The starting design is a 74-residue minibinder with three helices, modelled against a DUF2808 domain-containing protein from Gloeobacterales. Each reported effect rests on an assessment of a predicted interface, so structures and outcomes alike are computed, not measured.

Target sequence: MLKRWLGGIAVVGLLLVGSGHSATAQSGFCLFGCAKEPEYILNYKIENREHDYTSDRYYLWMRPENVAVKQIQILTDPAFDGRFDLKAIDVASRTSGATYAVESTEWDNDQRTVTIVLAKPIPAQEEIQLVFSQVLNPSTDGIYKLVARVLGTEANPIYRYVGTWSISIE

Starting design: QRRYDRERDEREKERYAKRMVRIVEHVYGEDFSDEEKEIIYNYAQEFYDEMKDEDEDYGYPSEFFEVIERKEQQ

Predicted starting complex, target first:
């Protein structure tokens, strides 16, 4: 149990030496992809996964953060022509099992983002679970990226990248 | 009934391995050769077998990428 989050975080970050944590150490040499940020791979589970399926359920997991989390933002792949039901989003801690009430959800069509505002912050150091129910899957099989960002409780917070779910629709 | 369970486990393992190959190709942005796909596929099958022997819920993409990166360091 205790090693699940460490395994997902440490190995990916270490293997990509040029991660954000070592940005100041990269004054030297860059062969390829200098403008490309390392991707943090997040775990997930999808109940059905078939293209065109009309009521799927996505379990999306986010690595623990060092601060409490007030808002969660999900940037959706432009190719994802499915649909999320904003009234069918549940938030919980995978660590404690506690559920967290969603104060509001919003879809921004221009940014292709789902924004989830929590009634109270999720404490630091907890792996977060999002459950999206009643999902209309995309019409085509493929890999779709969903990008996770969070807004913490620190002073003058900004949305911070958490990771990416590479969703396999079959 | 034991034979049925074994056959179902093998089908699920094959589906998992195919899924991991697709995810790895997409994350790295490459079209791997058939040989490279076979290597990734076999790693995913081994990892799936390790996952089902553990008490914890392993085998998600994050953990599998750990396996790939570790083997690439050899």

On binder helix 1, R19 and R22 form salt bridges with target E170 and D141, while I23 and H26 lie against target strands. Binder Y60 and the start of helix 3 gather around target I41, N43 and Y44. Each candidate is built from and compared with the best design so far, called the reference.

With R19Y+R22K+E56D+E63I introduced, the predicted affinity of the binder for the target falls. Tyrosine cannot keep R19's salt bridge, and isoleucine cannot supply E63's side-chain hydrogen bond to target N43. Either loss could matter, but the candidate has no reliable pose to inspect, and the reference stays.

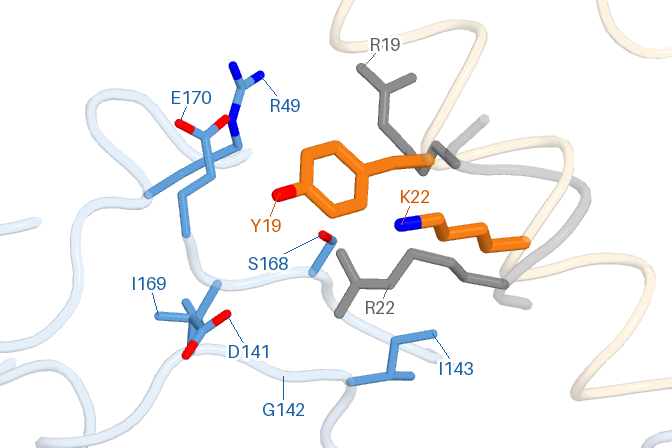
R19Y and R22K near target R49, D141 and E170, with old side chains gray, new ones orange and target residues blue. The close-ups each come from a single predicted structure, whose polar contacts are dashed; the text goes by what most predictions agree on, which may be fewer bonds.

The R22A+I23V variant's predicted engagement with the target fades. Both substitutions shorten helix 1 side chains: R22 reaches target D141 and I143, and I23 touches target S168. Lost charge and packing are plausible causes, though the model cannot place this candidate with confidence. Neither substitution is kept.

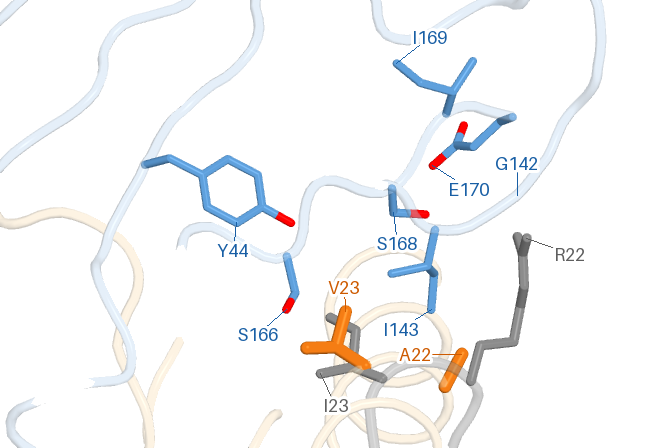
R22A and I23V near target I143, S166 and S168.

Predicted binding with E56D+G59M improves greatly. Neither position, both in the loop before helix 3, previously holds a steady target contact. Now D56 forms a salt bridge with target R49, and M59 packs against target Y44 and hydrogen-bonds to it backbone to backbone. The pose shifts, and binder D57 also pairs with target R49. The loop seems to become an anchor, though the substitutions share the credit. This is the new reference.

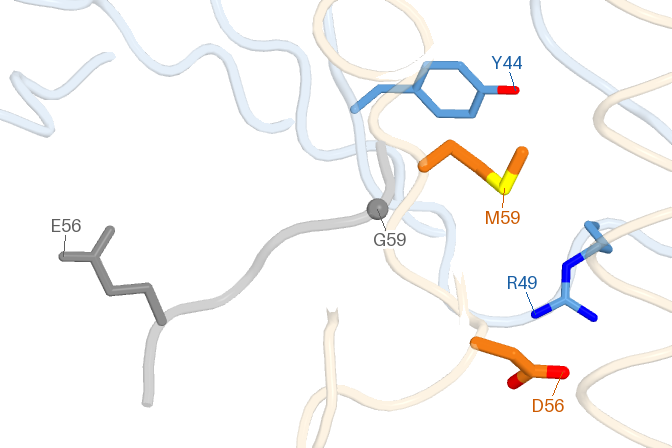
E56D and G59M with target Y44 and R49.

With M59Q introduced, predicted affinity drops sharply. Glutamine keeps both the backbone bond and the packing with target Y44, and in the shifted pose binder R22 regains its salt bridge to target D141. The contacts therefore do not explain the loss. Perhaps methionine's nonpolar sulfur-containing chain suits the aromatic ring better than an amide does. M59 stays.

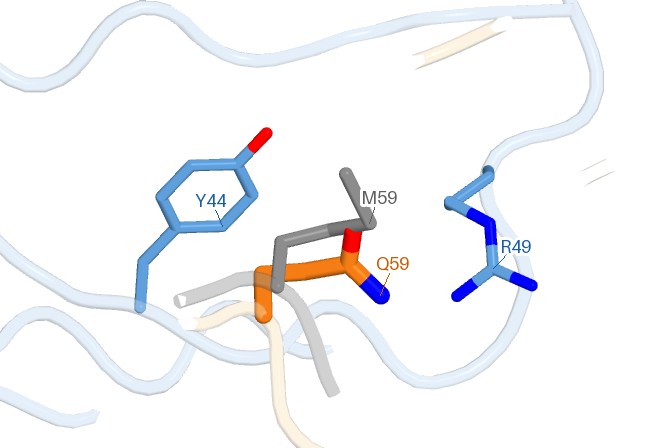
M59Q with target Y44 and R49.

The D57N variant's modelled engagement likely intensifies. Like aspartate, asparagine lies along target K45, I46 and E47 and shares a backbone bond with I46. It trades the salt bridge to target R49 for a hydrogen bond and adds another to the backbone of target E47. As the pose adjusts, binder Y58 also bonds to target K45. A neutral amide may fit better here because it can donate hydrogen bonds and carries no charge to repel E47. D57N joins the reference.

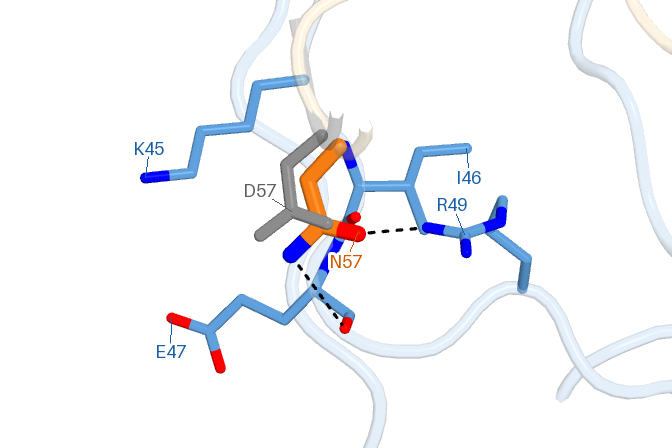
D57N with target K45, I46, E47 and R49.

Predicted binding with F32E+M59F worsens greatly. Binder F32, in the loop after helix 1, loses the ring that rests on target L31, while a rigid ring replaces the flexible methionine at target Y44. No dependable pose emerges, so the cause is unresolved and both are discarded.

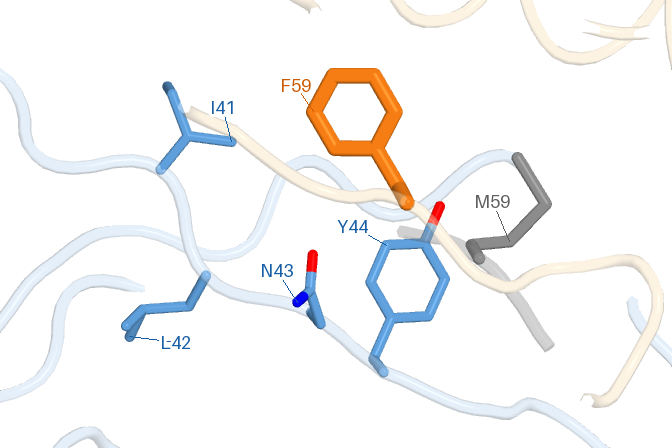
M59F near target I41, N43 and Y44.

With Y16M introduced, computed affinity falls. This helix 1 position has no steady target contact before or after, yet the pose moves: binder V27 leaves target I41 for K36, and binder Y58 loses its bond to target K45. The effect is presumably indirect, and Y16 is retained.

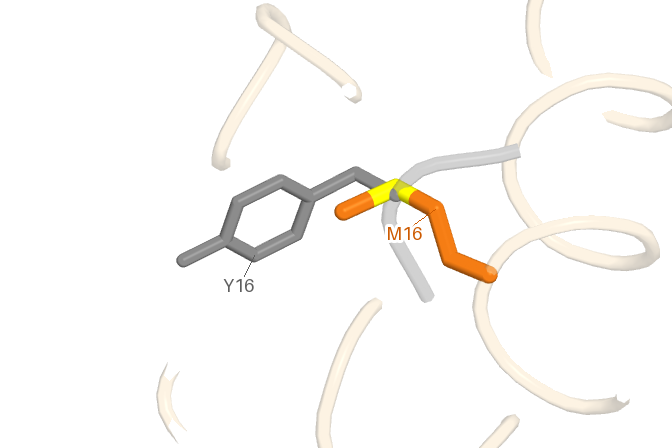
Y16M, with no target residue close enough to draw.

The I23A+E38R+N57F+Y58W variant's predicted engagement fades markedly. In the reference, I23 only grazes the target and E38, on helix 2, makes no steady contact. N57 and Y58, however, hydrogen-bond to target R49 and K45, and bulkier rings may disrupt that arrangement. Without a trustworthy pose this remains a guess, and all four are dropped.

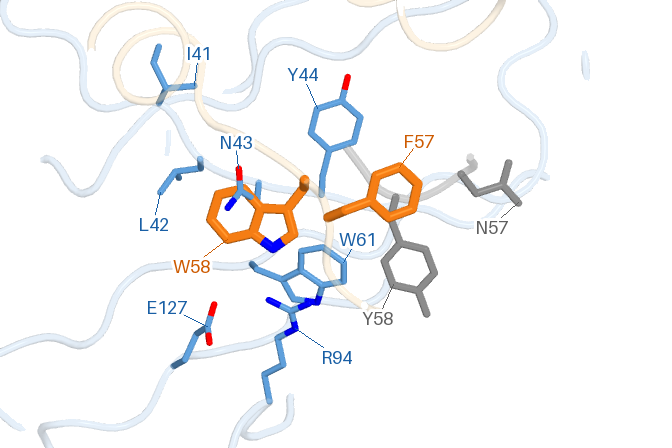
N57F and Y58W near target N43, Y44 and W61.

Predicted binding with E30I worsens. The glutamate, in the loop after helix 1, has no steady partner, and isoleucine only brushes target C34 and A35. Binder E72 gains packing against target F29. These contacts offer no clear reason for the decline, and E30 stays.

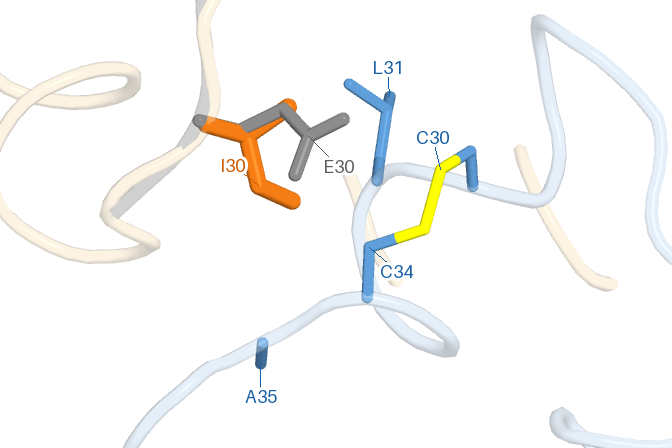
E30I near target C34 and A35.

With Y60H introduced, predicted affinity falls steeply. Y60, just before helix 3, packs against target N43, and with histidine the model finds no convincing placement for the binder. The smaller, more polar ring may cover this surface poorly. The reference keeps its tyrosine.

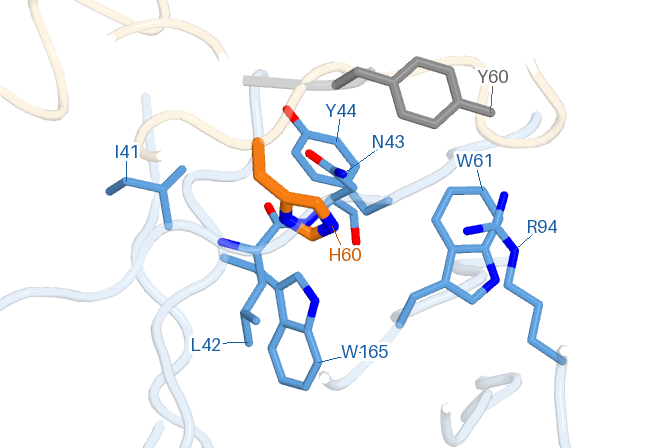
Y60H near target N43, Y44 and W61.

The E69Q variant's modelled engagement likely remains steady. On helix 3, E69 has no consistent partner in the reference, while glutamine meets target P38 in a shifted pose. The added contact brings no evident benefit, so it is not adopted.

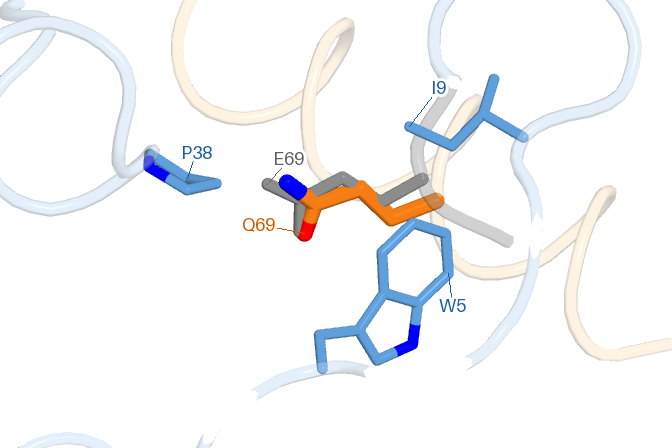
E69Q near target W5 and P38.

Predicted binding with E30H+N57F worsens greatly. H30 makes only glancing contact with target C34, and F57 loses all of asparagine's packing and hydrogen bonds along target K45 to R49. The shifted pose also puts binder R15 near the like-charged target R49. Losing the N57 network is the likelier cause, although it is not isolated. The reference stands.

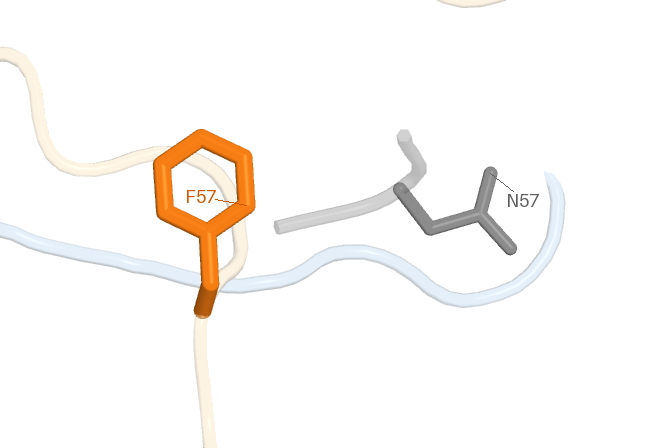
N57F, with no target residue close enough to draw.

With Y28E+I68L+E72K+Q73N introduced, predicted affinity rises. Binder Y28, at the end of helix 1, and I68 and E72, on helix 3, previously rest on target F32. Now E28 forms a salt bridge with target K36, K72 packs against target W5, and L68 grazes the same tryptophan. Position 73 still has no steady contact. In the new pose, binder S62, F65 and E66 engage target P38, while binder V27 leaves target I41. Charge pairing and reseating of helix 3 may both help, and all four substitutions enter the reference together.

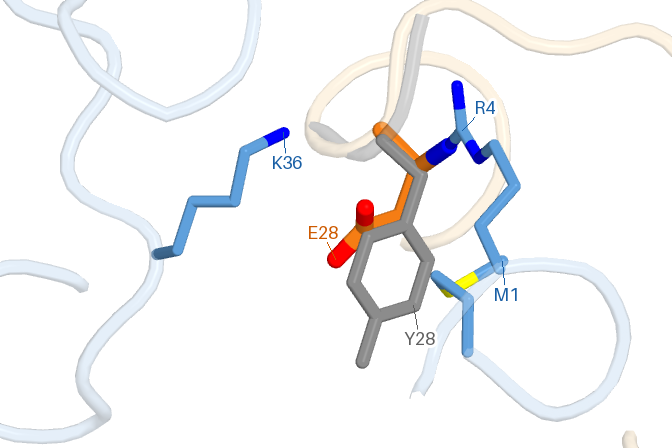
Y28E near target M1, R4 and K36.

The E28R+E54D+M59L+K72E variant's predicted engagement fades sharply. R28 gives up the salt bridge to target K36 for a bond to the backbone of target G33, and E72 moves from target W5 to L31 and F32. L59 keeps the contacts with target Y44, and loop position 54 remains unengaged. Binder S62 and F65 lose target P38, and binder Y60 loses target W61. The charge reversals may undo the preceding arrangement, but leucine could also contribute. None is kept.

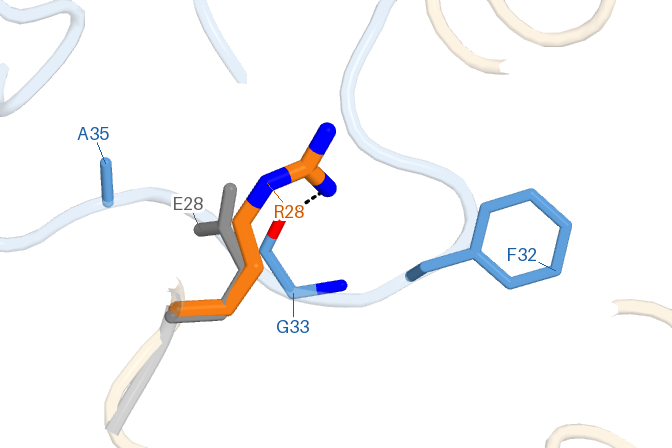
E28R near target F32, G33 and A35.

Predicted binding with N57L+M59F worsens greatly. F59 still bonds to and packs against target Y44, and also reaches target R49, but L57 has no steady contact. Binder D56 loses its salt bridge to target R49, and binder Y58 its bond to target K45. The loop's polar network seems to unravel, though either substitution could be responsible. Both are rejected.

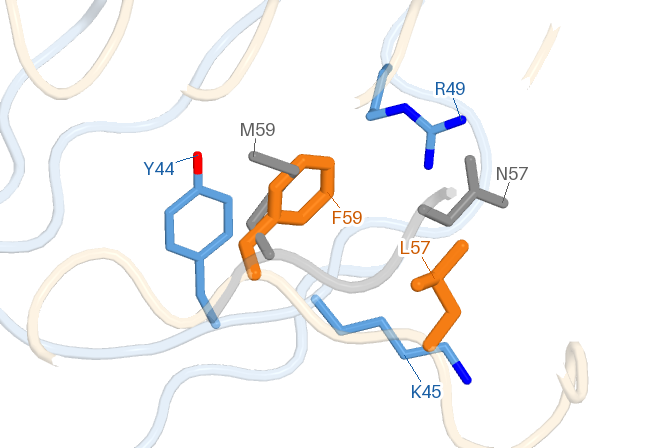
N57L and M59F with target Y44, K45 and R49.

The best design overall carries Y28E+E56D+D57N+G59M+I68L+E72K+Q73N. It is predicted to bind far better than the start, with a confidently modelled interface.

Final design: QRRYDRERDEREKERYAKRMVRIVEHVEGEDFSDEEKEIIYNYAQEFYDEMKDEDDNYMYPSEFFEVLERKKNQ

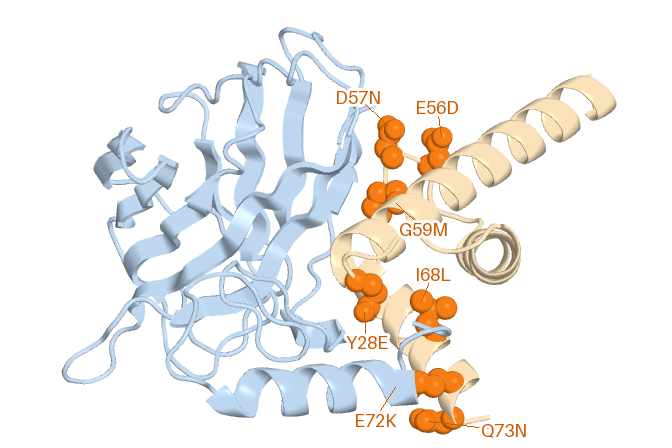
The final complex, with the target pale blue, the binder pale orange and side chains that differ from the start as orange spheres.

The predictions favor a binder whose loop at positions 56 to 60 runs along target N43 to R49, making backbone bonds with target Y44 and I46. They favor aspartate at 56 facing target R49, a small neutral amide at 57, tyrosine at 58 against target K45, methionine at 59 on target Y44, and tyrosine at 60 over target N43 and W61. Single substitutions support the choices at 57, 59 and 60 most directly.

Around that loop, the favored design keeps binder R19 paired with target E170, R22 and H26 on target I143, and S62 and E63 bonded to target N43. Acidic binder residues at 28 and 30 meet target K36 and K3, and binder K72 rests on target W5, though these contacts are less well tested individually.

The predictions discourage glutamine at binder position 59, histidine at 60, methionine at 16 and isoleucine at 30. Large nonpolar residues at 57, and leucine or phenylalanine at 59, also fare badly, although they appear only in combinations.